Engineer: Which surface of the target does this binder cover?

Analyst: A mostly helical face of the VapC9 PIN-like domain-containing protein from Ignisphaera aggregans, where exposed leucines and a tryptophan lie among charged residues. The structures and all effects on binding come from computation, not experiment.

Engineer: The target sequence is MMKCVVILDTSALFIVAENLATLDSIYETTSECEVAVIRNVVEELENIAKRGRGRKALLAKWILQNLIPKFKVLDTGFQGRADDAILDYACELMKRGMRSIVVTSDGKVKERALRKGIEIIVYRESEKAFEIL

The starting binder, a 93-residue minibinder, is QKKKKKEWVRVELIIYDKDGNEKDEFGLYFDLKHADELLAQFENFLKFLKEELKEEFEEKGWYLKAYARTNSPKGEEVIKVIKKILKKIFGVQ

Backbone model:
Amino acid sequence: MMKCVVILDTSALFIVAENLATLDSIYETTSECEVAVIRNVVEELENIAKRGRGRKALLAKWILQNLIPKFKVLDTGFQGRADDAILDYACELMKRGMRSIVVTSDGKVKERALRKGIEIIVYRESEKAFEIL
Amino acid sequence: QKKKKKEWVRVELIIYDKDGNEKDEFGLYFDLKHADELLAQFENFLKFLKEELKEEFEEKGWYLKAYARTNSPKGEEVIKVIKKILKKIFGVQ
């Protein structure tokens, strides 16, 4: 059996922060997968949290304190921007014969993932849930 | 496809400065299938806000208002708990 990794991007974490039940939709859709966050996303959240005291900075800090501990944090060896590192890591897992799924609400990340043949989960606002494409 | 209408509560939290200008807004969605867990996370979030903006709330006259609505009788019960949590942490009703 091939292992399965679900990789949350930053946009997905912000959705979860304001709609906490959406985690269930991810788990239900990917019940045999390990849900993880890569270090680059944690670093991105840390940078957002430092930029001020507005809504996004507050949510980023709350995510770091309360959501990130719920997930395995992976050090992948890919450096740079979180979106690049997520897609590079997903491709690497696929080359090893593993299932990898990227969870995002960012249209640019979605487009890049589709071009690379990466399986994605997107947020459907009408359903208040994440769904596999 | 869902065969049953989701029961929910929505809470809008708005933070104002002393002059009534909106400084922040958070929209929170409670799927009532998981009400107990979501209420605990809500309380955690409120405590977090109070501490992170302690100077603003305690010294600069900032204040928080909350608005809640639901599509079900179970949600009205949850709203009562939400109001108790808000009163405990911020003293609002």

Each trial mutates the parent, the best binder so far. Take F26R+E56D. Binder F26, on the second strand, rests against target R55, L58 and L59, while E56 grazes target R53. Is binding predicted to be preserved?

Analyst: No, it is predicted to fall sharply. R26 loses target L58 and sits near R55, and D56 has no steady partner. Like-charge repulsion and poorer packing are plausible causes, though the mutations come together.

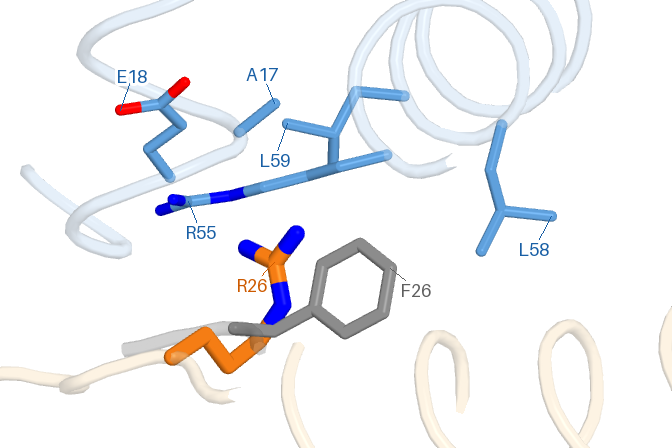
F26R near target R55, L58 and L59, with the old side chain gray, the new one orange and target residues blue. Here and below, any dashes link polar atoms that lie close in one sampled model; the discussion ignores those that don't recur across predictions.

Engineer: In D31Y+K84E, strand residue D31 lies against target A21, and K84, in the second helix, has no lasting target contact. Is a looser hold expected?

Analyst: No, a tighter one, so this becomes the parent. Y31 packs against target L20 and K128, and binder R10 no longer sits near that lysine's like charge. The ring probably adds buried surface, but E84, although off the interface, could contribute.

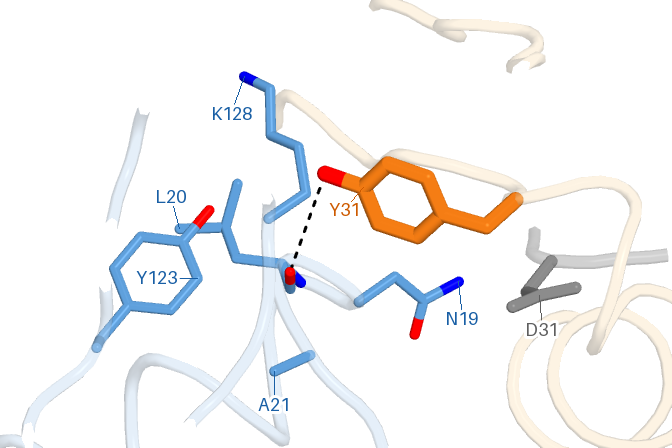
D31Y with target N19, L20, A21 and K128.

Engineer: Now D24G+F45G. Binder D24, on the strand, touches target G54 and hydrogen-bonds to the R55 backbone. F45, in the first helix, covers target L59 and W62. Does the variant bind more tightly in the model?

Analyst: No, predicted binding is far weaker, and the pose is too uncertain to read contacts from. Glycines remove packing and can destabilize both strands and helices, which may explain it.

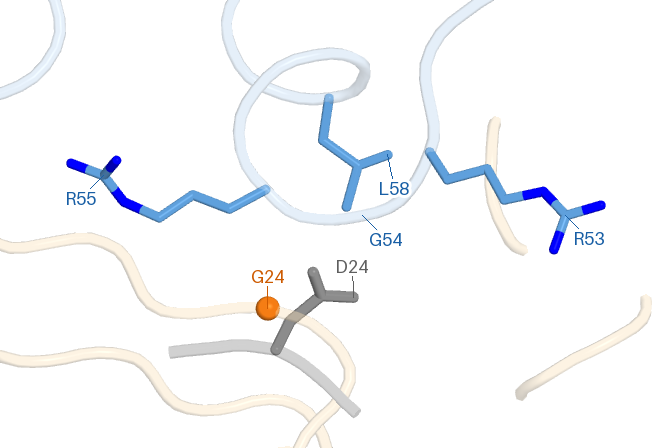
D24G beside target R53, G54, R55 and L58.

Engineer: E37Y+F45S+L53F changes the first helix, where E37 meets target T22 near the like-charged D24, F45 covers L59 and W62, and L53 touches L58. Does predicted binding hold up?

Analyst: No, it drops steeply. Y37 keeps target T22 and F53 contacts R53 and L58, but S45 offers only a hydrogen bond to W62. The binder's strand also loses its bonds to target R55. Stripping hydrophobic cover is one likely cost.

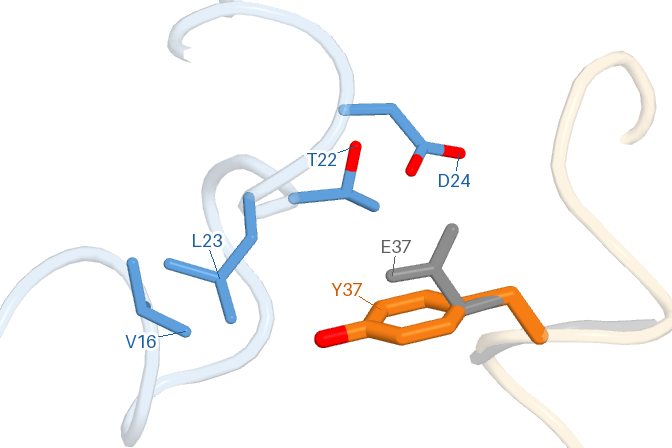
E37Y with target T22, L23 and D24.

Engineer: What about Y29D+L38D+F48W? Strand residue Y29 touches target L20 and bonds through its backbone to N19. On the helix, L38 meets target N19 and T22, and F48 spans L58, K61, W62 and Q65. Should the grip weaken?

Analyst: Yes, greatly, by prediction. D29 gains a salt bridge to target K128 and W48 a hydrogen bond to Q65, but D38 scarcely reaches its neighbours. The new polar bonds may not repay swapping greasy side chains for charges.

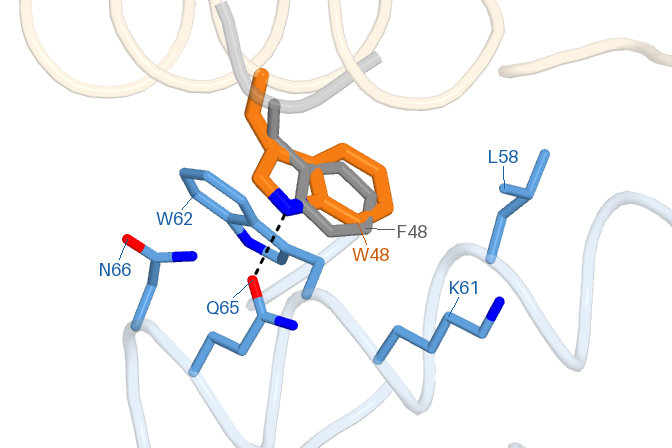
F48W against target L58, K61, W62 and Q65.

Engineer: Consider D24Y+L38F. Binder D24 contacts target G54 and the R55 backbone, and L38 lies on target N19 and T22. Is this modelled to bind more tightly than the parent?

Analyst: Yes, and both mutations carry forward. The pose shifts, with Y24 lying across target G54, R55 and L58, and F38 against L20. Binder K6 gains a salt bridge to target E127. Both rings plausibly bury more hydrophobic surface, so neither gets sole credit.

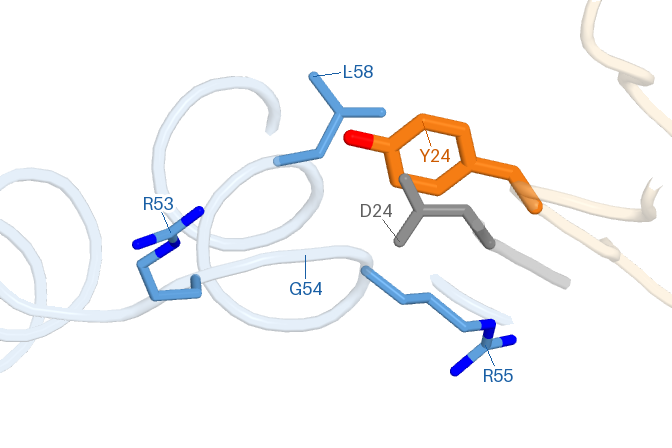
D24Y with target R53, G54, R55 and L58.

Engineer: In F30N+H34Y+Q41N, strand residue F30 rests on target A21, loop residue H34 brushes A21 and D24, and helix residue Q41 meets L20. Is binding expected to survive?

Analyst: It is expected to improve, making this the parent. N30 and N41 hydrogen-bond to the target backbone at N19 and L20, respectively. Y34 packs along target T22, D24 and S25 and bonds to E28, which also pairs with binder K33. Short amides seem to suit the exposed backbone, though the gain belongs to the set.

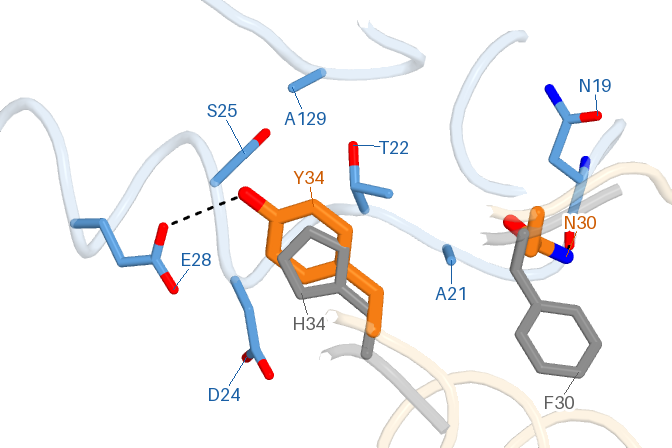
H34Y and F30N with target N19, A21, T22, D24, S25 and E28.

Engineer: Take N41Y+F48V. Binder N41 bonds to the target's L20 backbone and touches W62, while F48 spans target L58, K61, W62 and Q65. Will predicted binding be looser?

Analyst: Yes, much looser. The pose moves, and Y41 bonds to the target's A17 backbone and reaches N66 and L67, while V48 retains only W62. Tyrosine may be too bulky for its spot, and valine too small for its own.

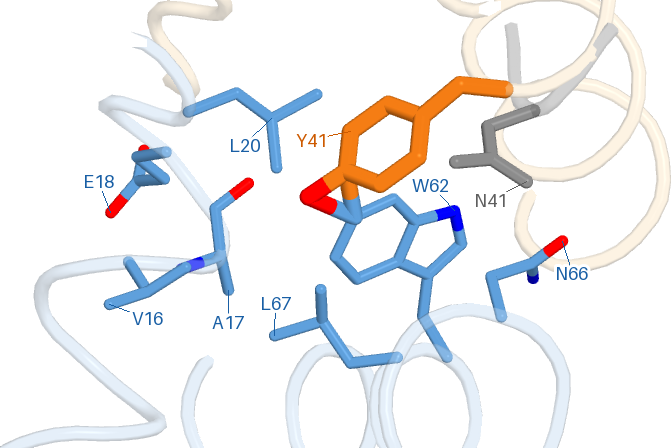
N41Y near target A17, L20, W62, N66 and L67, with the old binder laid onto the new pose.

Engineer: In E37S+L53V, binder E37 runs along target A21 through D24, bonding to the L23 and D24 backbone despite the nearby negative charge. L53 just reaches target R53. Does the model give tighter binding?

Analyst: No, far weaker. S37 only hydrogen-bonds to target D24, and V53 has no stable contact. Glutamate's reach to the backbone may outweigh its repulsion, although valine could also unsettle the binder's helix.

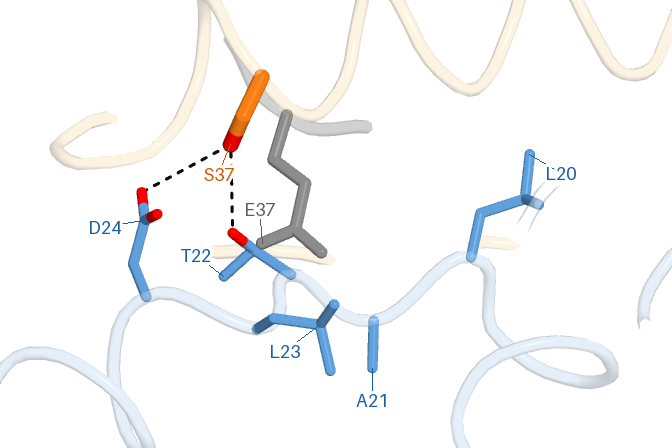
E37S beside target A21, T22, L23 and D24.

Engineer: With K33R+F48Y, the old loop lysine pairs with target E28, and the phenylalanine covers target L58, K61, W62 and Q65. Is computed binding preserved?

Analyst: Yes, essentially, and the parent stays. R33 keeps the salt bridge, and Y48 keeps the packing while bonding to the target's L58 backbone. Both preserve the original chemistry, which probably explains the tie.

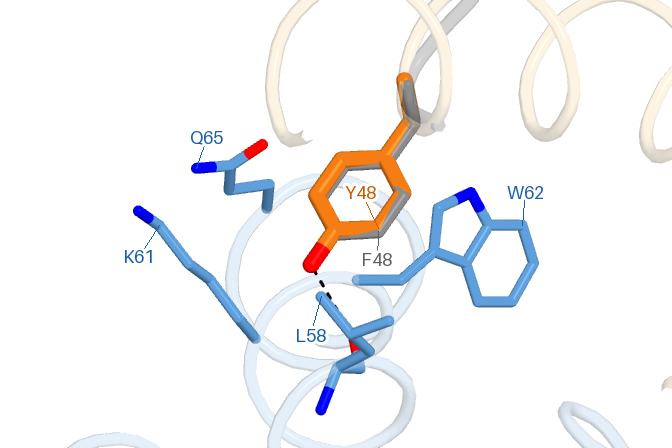
F48Y against target L58, K61, W62 and Q65.

Engineer: N44H+F48Y repeats that change to the ring on the target's W62 patch. Binder N44, a helical turn away, hydrogen-bonds to target W62 and N66. Is weaker binding predicted?

Analyst: Yes, by a wide margin. H44 keeps the bond to target N66 but merely packs against W62, and Y48 loses Q65. Since F48Y is tolerated alongside K33R, suspicion falls on histidine being a poor substitute for the amide.

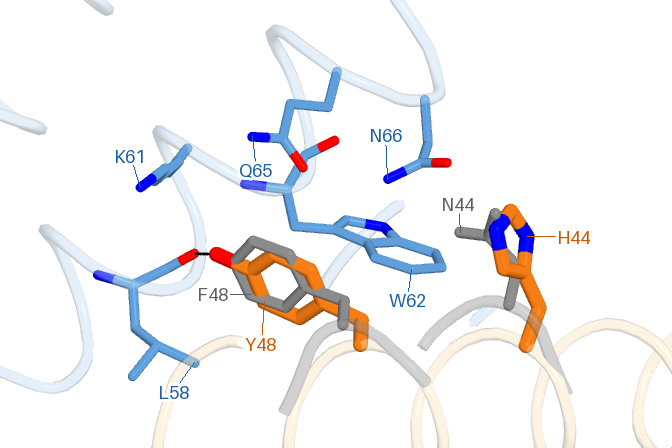
F48Y and N44H with target L58, K61, W62, Q65 and N66.

Engineer: How about Y24H+G27N+N41Q? Binder Y24 covers target G54, R55 and L58 and bonds to the R53 backbone. Strand residue G27 skims target E18 and N19, and N41 bonds to the L20 backbone. Is a tighter complex expected?

Analyst: No, a much weaker one. H24 loses target R53 and R55, N27 hardly touches E18, and Q41 loses the L20 bond. Those backbone bonds appear to depend on side-chain length.

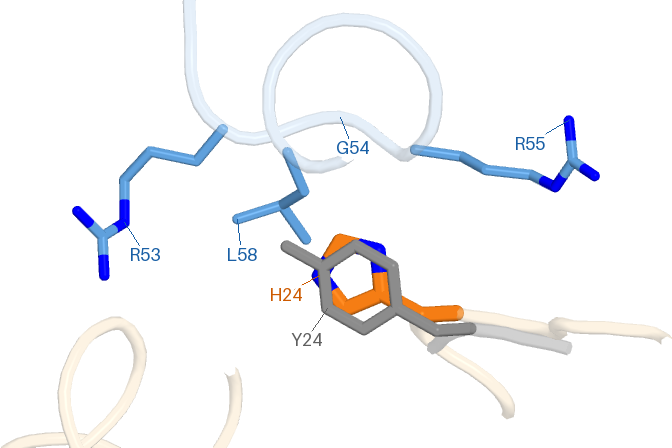
Y24H with target R53, G54, R55 and L58.

Engineer: In N30H+F45L, binder N30 bonds to the target's N19 backbone, and F45 sits on target L20, L59 and W62. Is binding retained in the prediction?

Analyst: No, it is reduced. H30 rests on target A21 and T22 without that bond, L45 no longer reaches L59, and binder N44 loses its hydrogen bonds. Leucine may underfill the space, but the histidine could matter too.

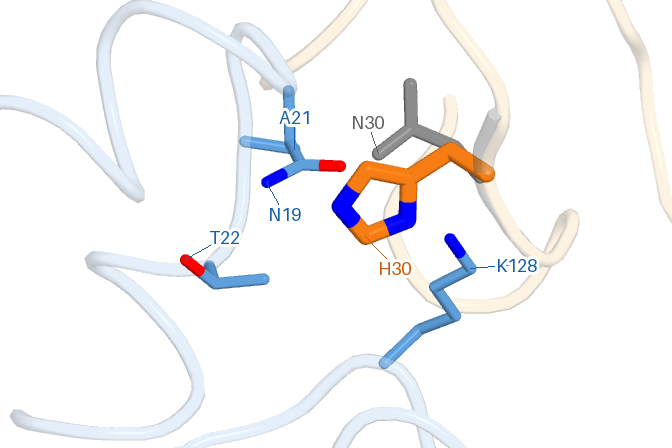
N30H near target N19, A21 and T22.

Engineer: Take F26L+Y31F+E52L. Binder F26 touches target R55 and L59, and Y31 lies along E127 and K128, bonding to the S126 backbone. Helix residue E52 contacts target R53 and L58 and forms a salt bridge with K61. Should the hold loosen?

Analyst: Yes, the predicted loss is large. L26 keeps its partners, but F31 loses the hydrogen bond and L52 only packs against target K61. Giving up polar anchors probably costs more than the added hydrophobicity returns.

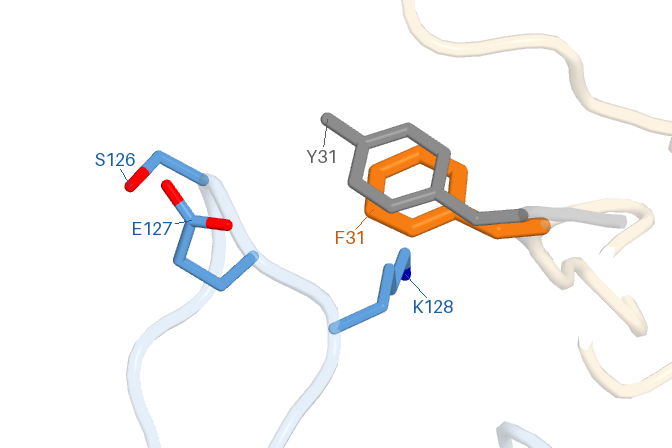
Y31F beside target S126, E127 and K128.

Engineer: In Y24V+N30V+L53Q, binder Y24 covers target G54, R55 and L58 and bonds to R53, N30 bonds to target N19, and L53 grazes target R53. Does this outbind the parent in the model?

Analyst: No, modelled binding is weaker. V24 still meets target R55 and L58, while V30 and Q53 make only glancing contact. Valine side chains cannot hydrogen-bond, which likely contributes.

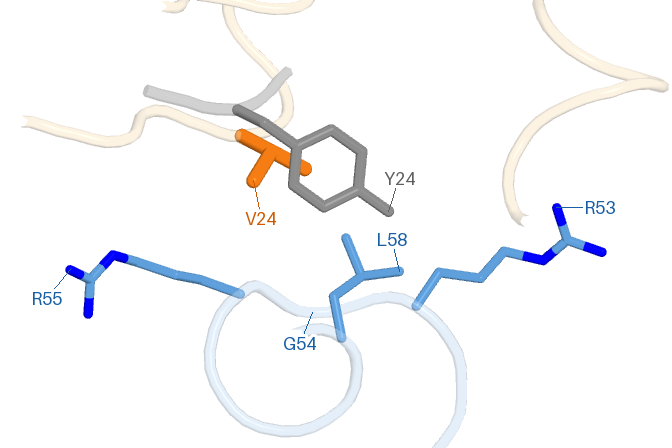
Y24V with target R53, G54, R55 and L58.

Engineer: With F26D+Y34K, binder F26 starts against target R55 and L59, and Y34 along target T22, D24 and S25, bonded to E28. Is predicted binding maintained?

Analyst: No, it falls a long way. D26 forms a salt bridge with target R55 and K34 with target D24, but packing shrinks, and binder Y24, N30 and Y31 lose their bonds to the target backbone. Exposed ion pairs seem poor replacements for these rings.

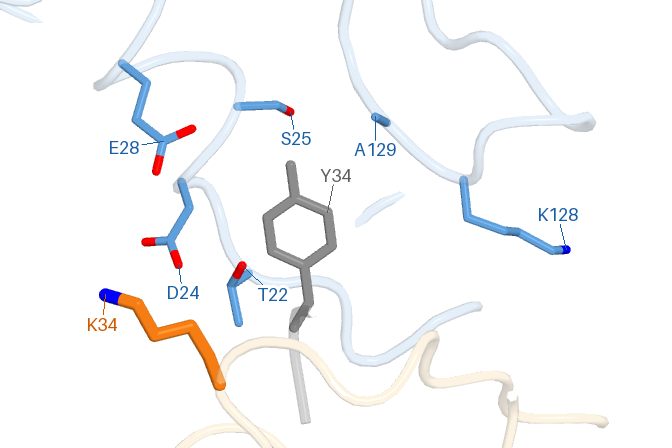
Y34K near target T22, D24, S25 and E28.

Engineer: Which design is best overall?

Analyst: The one carrying D24Y+F30N+D31Y+H34Y+L38F+Q41N+K84E. It is predicted to bind far better than the start, with a confidently modelled interface. Its sequence is QKKKKKEWVRVELIIYDKDGNEKYEFGLYNYLKYADEFLANFENFLKFLKEELKEEFEEKGWYLKAYARTNSPKGEEVIKVIKEILKKIFGVQ

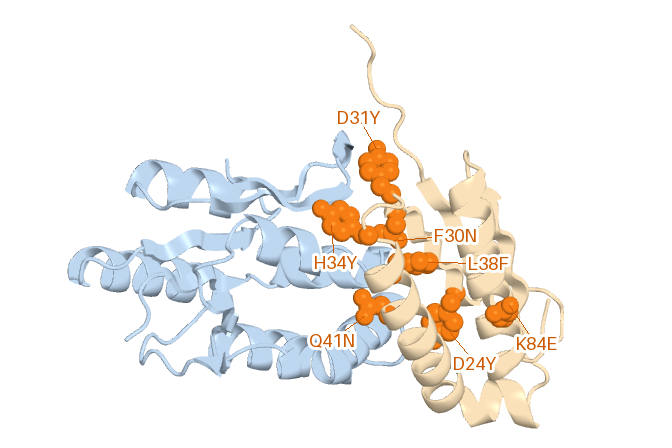
The final complex, with the target pale blue, the binder pale orange and side chains that differ from the start as orange spheres.

Engineer: What does this target want from a binder?

Analyst: The predictions favor aromatic cover ringed by well-placed hydrogen bonds, although grouped mutations make single assignments tentative. Binder F26, F38, F45 and F48 cover the target's L20, L58, L59 and W62, with tyrosine also tolerated at 48. Tyrosines at binder positions 24, 31 and 34 both pack and bond. Asparagines suit 30 and 41, facing the target backbone, and 44, facing target W62 and N66. Binder E37 reaches the target backbone, while E52 and a positive residue at 33 pair with target K61 and E28.

The predictions argue against shrinking the rings, trading them for charges even when a salt bridge forms, or replacing the asparagines with bulkier residues.